# Mutating a minibinder against a mycobacterial DUF222 protein

The target is a DUF222 domain-containing protein from Mycobacteriaceae.

Target sequence: MSTTARRPEPIGIDDDFELLEEQIAALKELARLDDVPEGRAYDFGIRWGAALAGRFRRLVHYSCLGVLDEPAERRFQSLCGDLRSVSELIERFDLARPRFTDTPSHPTLR

Starting minibinder: SLFVEIEFGPENQALREALQETVAILEAEAGEDESDDEFWERLYEAYDPVVRRLRRLYRRAHQ

A model of the two together, with the target as the first chain:
Amino acid sequence: MSTTARRPEPIGIDDDFELLEEQIAALKELARLDDVPEGRAYDFGIRWGAALAGRFRRLVHYSCLGVLDEPAERRFQSLCGDLRSVSELIERFDLARPRFTDTPSHPTLR
Amino acid sequence: SLFVEIEFGPENQALREALQETVAILEAEAGEDESDDEFWERLYEAYDPVVRRLRRLYRRAHQ
Repeated sequence: MSTTARRPEPIGIDDDFELLEEQIAALKELARLDDVPEGRAYDFGIRWGAALAGRFRRLVHYSCLGVLDEPAERRFQSLCGDLRSVSELIERFDLARPRFTDTPSHPTLR
Repeated sequence: SLFVEIEFGPENQALREALQETVAILEAEAGEDESDDEFWERLYEAYDPVVRRLRRLYRRAHQ
């Protein structure tokens, strides 16, 4: 009899990290411009929101399940730190915002 | 464990609604044997046309 529950294997996480790290860098670059056209800010916000709702949620899911190896978990924690470090930019550009909690507000994240 | 919600502001509610509807459709269409990895891949593929449509609608409304 199988005594081990099957756990998801993390696939595609390098792509997830790369995209999210690029989005954070692009946000910082956007913030350095003196005048950002409204359409450009909107386009960025749409891409940012989709990246959080998809790729970041996948990384959170894997971290919660404990299936990231040690280097990937460290990279994930660094990413979360970077997201916190740009909180003022997230608010300034009215971007989708990650809210971190110790307890689920919805069971679907499990 | 760390948990996260993605909070969308008032200017982003159309995006939130479209993405949530996309997730609901993909969950309803999922087979019993679909792995988590397969689901996430379908999700990313489904998000792209939603993103492109919303950007196109915005540009048309602001020309």

All structures here are computed, and each ranking reflects a prediction about the interface rather than a measurement of binding.

## The binder's ends and loops

The first variant, S1T with R59Q, ranks level with the starting design, which remains the working design. At the N-terminus, threonine rests against target C64, which serine only grazed. In the binder's second helix, Q59 gives up the salt bridge to target D43. Either both changes matter little or they cancel.

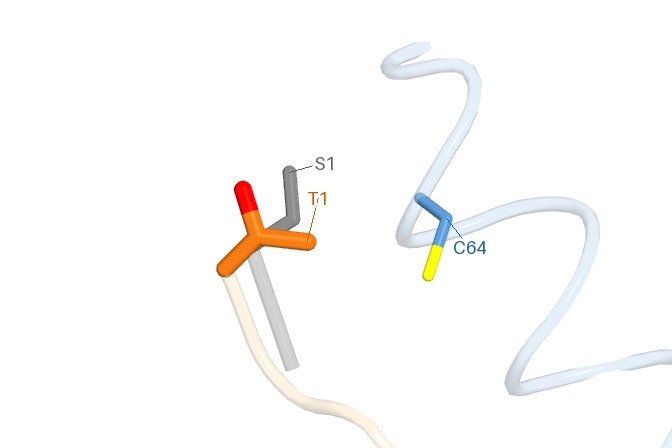
S1T beside target C64, with the old side chain in gray, the new one in orange and the target's residues in blue. The close-ups each come from a single predicted structure, whose polar contacts are dashed; the text counts only contacts that most of the models share.

L2F with D37E ranks higher and becomes the working design. Position 2 stays against target F100, while its other contact shifts from F76 to C64. The longer acid at 37 still touches target I11, but trades a hydrogen bond with target Y62 for one with the backbone of E9. Either mutation could account for the gain.

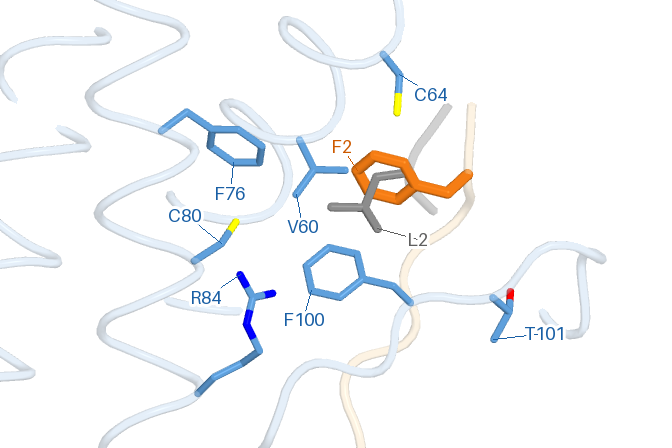
L2F among target C64, F76 and F100.

G9T ranks lower. Glycine, in the loop after the binder's strand, hardly meets target D94, whereas threonine leans on it and hydrogen-bonds to its backbone. These added contacts do not explain the drop. The loop may need glycine's conformational freedom.

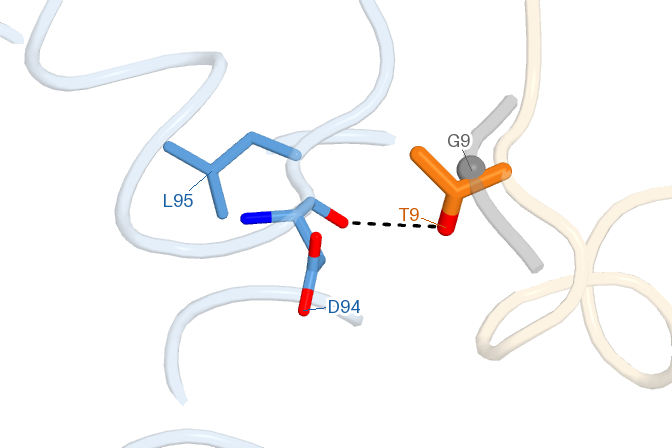
G9T near target D94 and L95.

With F2V the ranking holds steady, and F2 is retained. Valine lies against target F76 and F100, as the original leucine did. This hydrophobic patch appears to accept nonpolar side chains of quite different sizes.

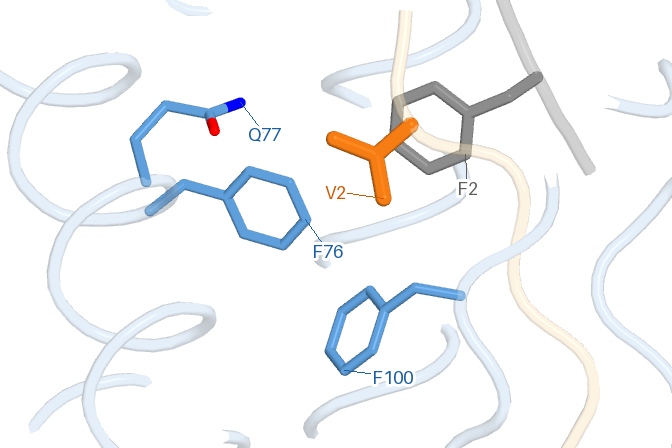
F2V near target F76 and F100, with the old binder superposed on the new pose.

## The face of the second helix

Y47L ranks far lower. The binder's tyrosine covers target A53 and G54 and hydrogen-bonds to the backbone of A53, while leucine only brushes A50 and G54. Such small target residues leave the helix backbone exposed, which probably suits a long, flat ring with a polar tip.

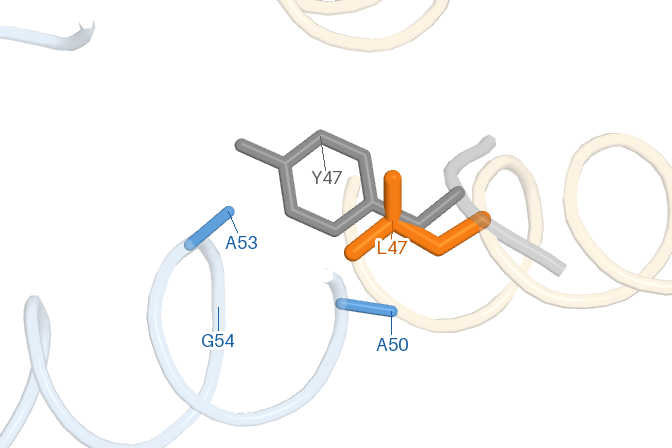
Y47L opposite target A50, A53 and G54.

W40E also falls far below the working design. Tryptophan lies against target R57, R58, H61 and L109. Glutamate forms a salt bridge with R57 but loses that packing, and binder Y44 loses its hydrogen bond to target R58. Even among arginines, a complementary charge seems a poor substitute for a broad aromatic surface.

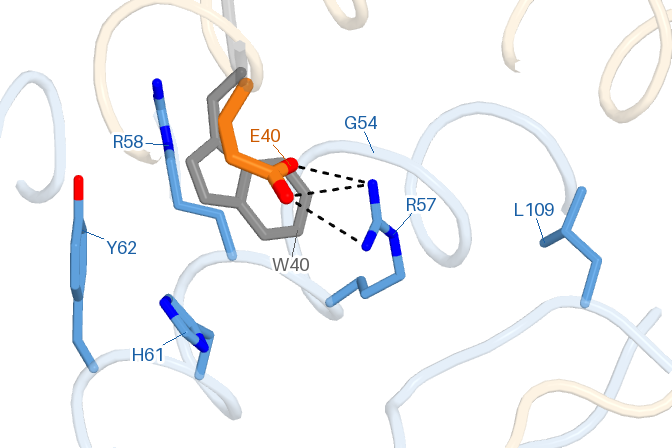
W40E among target R57, R58, H61 and L109.

## The strand, the following loop and nearby helix positions

The pair P10L and L15K ranks far lower, and no reliable complex is predicted. Binder P10 has little contact with the target, but L15, in the first helix, sits on target I46 and G49. A charge on that nonpolar patch could be costly, as could losing proline's rigidity in the loop.

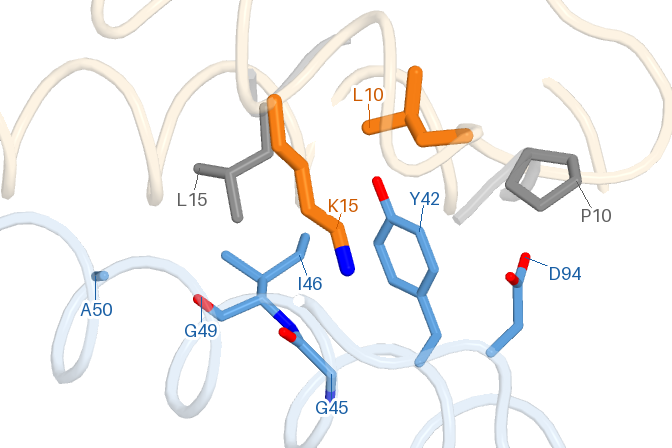
L15K and P10L with target I46, G49 and D94.

Combining E5Q with L54S brings a large drop in rank. In the strand, Q5 keeps the backbone pairing with target R99 and adds contact with R110. In the second helix, S54 still touches target I46, though with less nonpolar surface than leucine. Elsewhere, binder I6 leaves target R57 and binder L15 leaves target G49. Loosened packing is plausible, but neither mutation can be singled out.

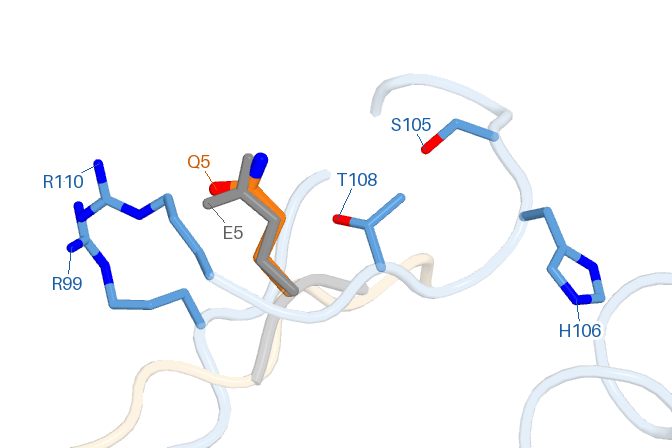
E5Q near target R99, T108 and R110.

P10R with N12V ranks far lower, leaving the binder's placement uncertain. Valine cannot make the side-chain hydrogen bond that binder N12 offers the backbone of target D94. Both variants that replace P10 fare badly, although each carries a second mutation that could be responsible.

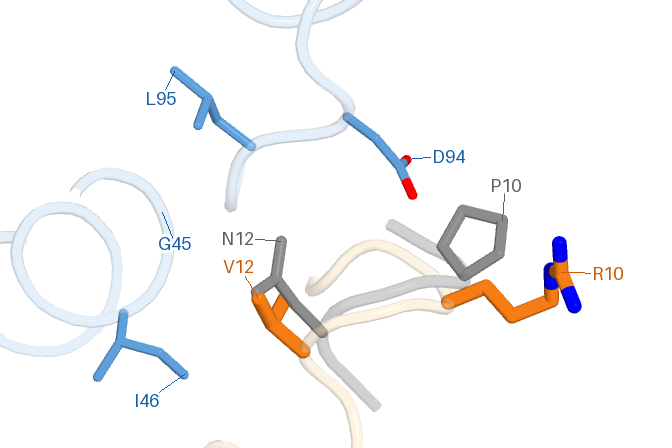
N12V and P10R near target I46, D94 and L95.

The variant carrying I6Y and Y44E lands far lower too, without a dependable model of the complex. Binder I6 normally fits among target L52, R57 and P98, where tyrosine may be too bulky. Glutamate at 44 removes the ring that covers target G54, R55 and R58. Either could disrupt the fit.

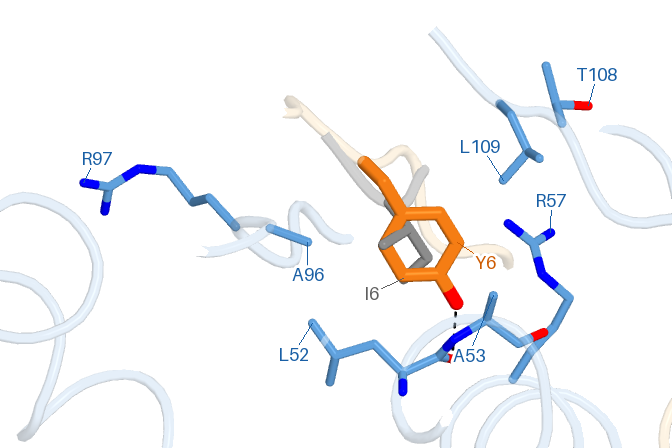
I6Y among target L52, A53 and R57.

## Opposite the target's A50 to R58 stretch

Y47M ranks lower. Methionine reaches target A50, A53 and G54, preserving packing that leucine lost, which may explain its milder penalty. It still lacks tyrosine's ring and the hydrogen bond to the A53 backbone.

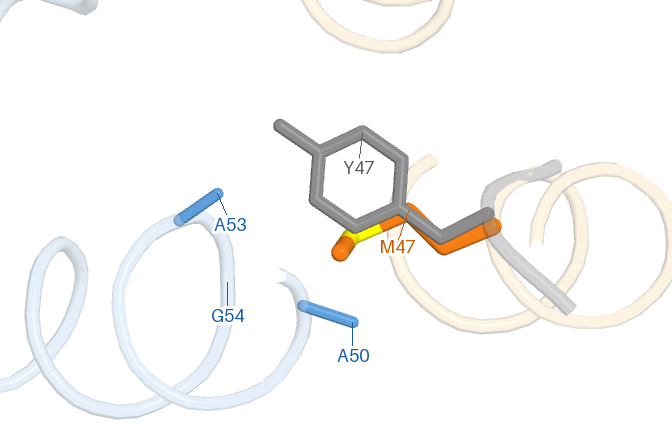
Y47M against target A50, A53 and G54.

Y44F ranks higher and is carried forward. Phenylalanine keeps the packing against target G54, R55 and R58, while the hydrogen bonds to R58 and the G54 backbone disappear. The ring seems to be what counts here. Perhaps those bonds did not repay the cost of taking the hydroxyl out of water.

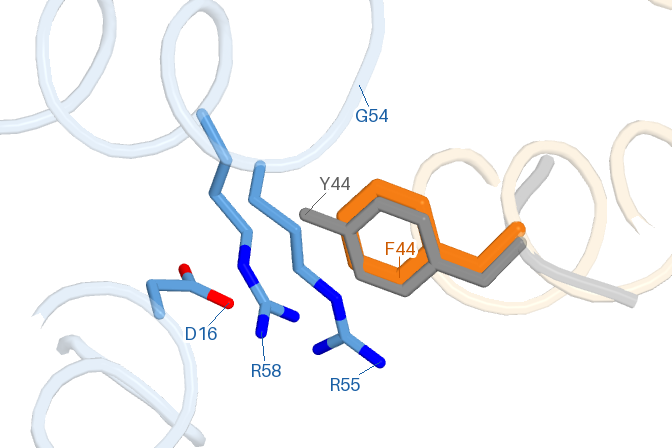
Y44F beside target G54, R55 and R58.

Y47E places below the new working design. Glutamate makes only glancing contact with target A50 and G54, and binder D36 and W40 both lose hold of target H61. As with leucine and methionine, the missing ring and hydrogen bond are a likely cause. The contacts do not show why leucine's penalty is larger.

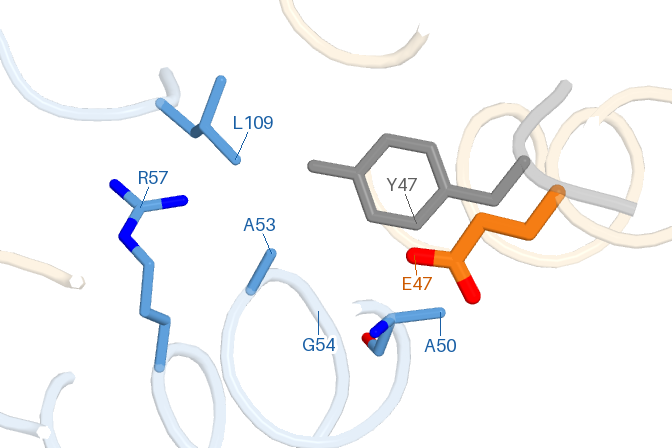
Y47E near target A50, A53, G54 and R57.

## The edges of the helical interface and the strand

Together, L15Y and E37M rank far lower and yield no trustworthy binding arrangement. Tyrosine may crowd the spot that binder L15 fills against target I46 and G49. Methionine cannot reproduce the hydrogen bond from binder E37 to the backbone of target E9. Their effects cannot be separated.

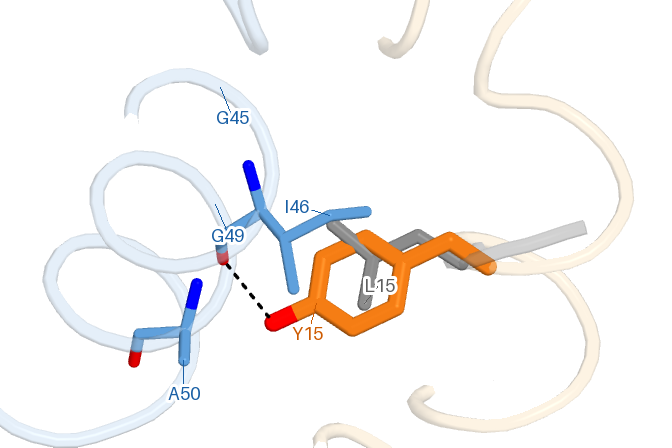
L15Y facing target G45, I46 and G49.

V4Y with F44D sends the ranking far down. Binder V4 nestles among target V60, P98 and F100, but tyrosine keeps only F100 of these and pairs with the R99 backbone. Aspartate at 44 gains a salt bridge to target R58, yet loses the ring's packing and sits near the like-charged target D16. This fits a preference for a ring at 44, though V4Y may share the blame.

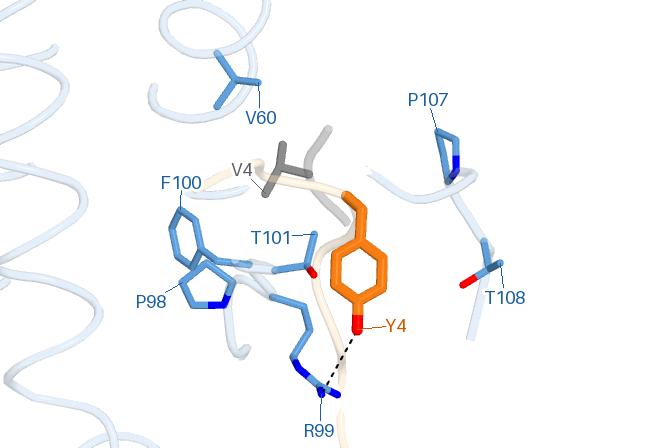
V4Y among target V60, P98, R99 and F100.

N12Y with Y58W ranks higher, giving a new working design. Binder N12 offered a hydrogen bond to the target D94 backbone. Tyrosine instead bonds to the backbone of A41 and packs against Y42, G45, I46 and D94. Binder W58 keeps its contacts with target G39 and Y42 and extends to E38. Both larger side chains cover more of the same target helix, a plausible source of their shared gain.

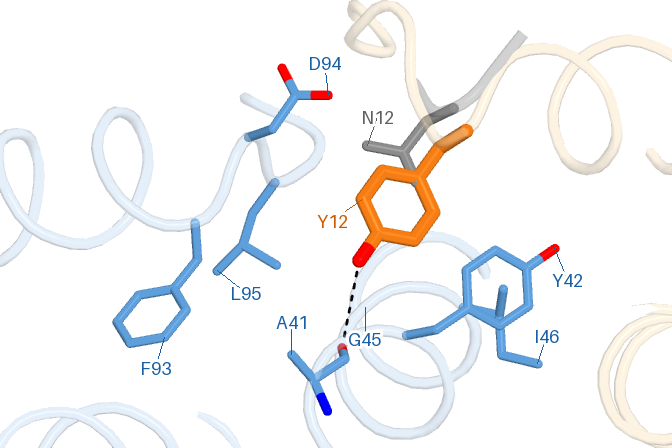
N12Y among target A41, Y42, G45, I46 and D94.

F3P with F8Y leaves the rank essentially unchanged and is not adopted. Proline touches target V60 and C64 instead of T103 and P104, and a backbone hydrogen bond to T101 persists. Binder Y8 stays on target A96 but loses the contacts F8 made with G49, L109 and the R110 backbone.

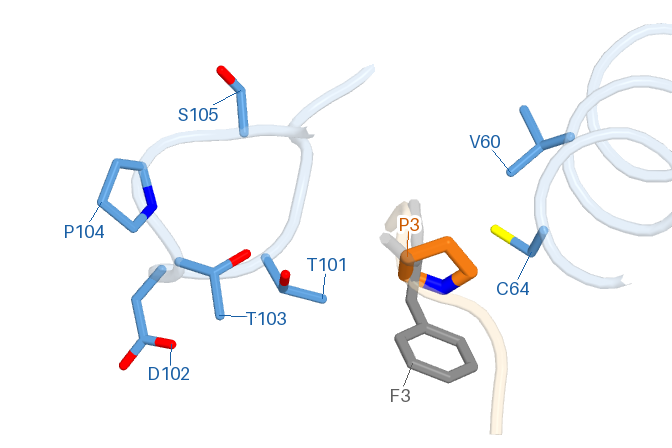
F3P near target V60, C64, T101 and P104.

Alone, F3P again ties with the working design, so F3 stays. Proline contacts target V60 and C64, this time without the T101 hydrogen bond. This end of the strand seems adaptable, and the matching results suggest that F8Y has little effect too.

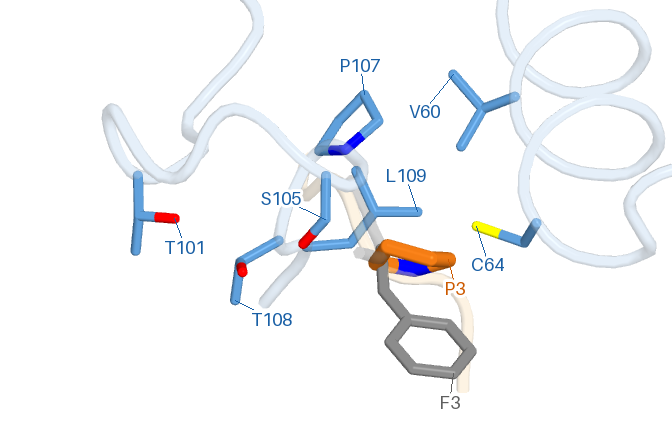
F3P with target V60, C64 and T101.

The reversion E37D ranks about the same, and E37 is kept. Aspartate still touches target I11 and regains the hydrogen bond to target Y62. Either acid serves in this background, so the earlier gain from L2F with D37E remains unassigned.

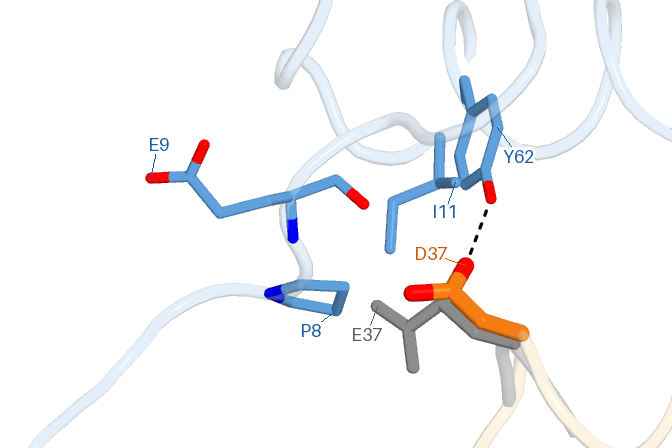
E37D near target I11 and Y62.

## The whole interface

The best design overall carries L2F, N12Y, D37E, Y44F and Y58W. It ranks far higher than the start, and its interface is predicted with confidence.

Final minibinder: SFFVEIEFGPEYQALREALQETVAILEAEAGEDESDEEFWERLFEAYDPVVRRLRRLWRRAHQ

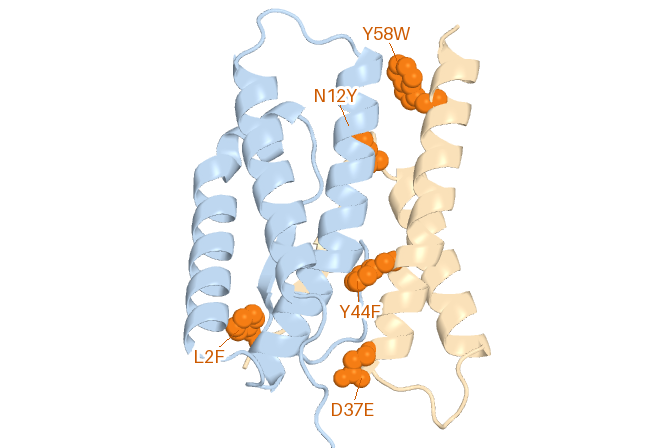
The final complex, with the target in pale blue, the binder in pale orange and side chains that differ from the start as orange spheres.

The predictions favor a binder that pairs a strand with target R97 to T101 and lays aromatic side chains along the target's helical surface. The clearest preferences are at binder positions 40, 44 and 47: tryptophan against target R57, R58 and H61, phenylalanine over G54, R55 and R58, and tyrosine reaching the A53 backbone. Binder Y12 and W58, favored as a pair, extend this coverage around target Y42.

Aliphatic residues at binder positions 4, 6, 15 and 54, along with P10, are sensible to keep, although the evidence comes only from paired mutations. Glycine is preferred to threonine at 9. There is more freedom at positions 2 and 3, which accept different nonpolar residues, and at 37, which takes either acid.

Above all, the predictions argue against exchanging the second helix's aromatic rings for acids, even where a target arginine offers a salt bridge. An added hydrogen bond is likewise no assurance of stronger predicted binding.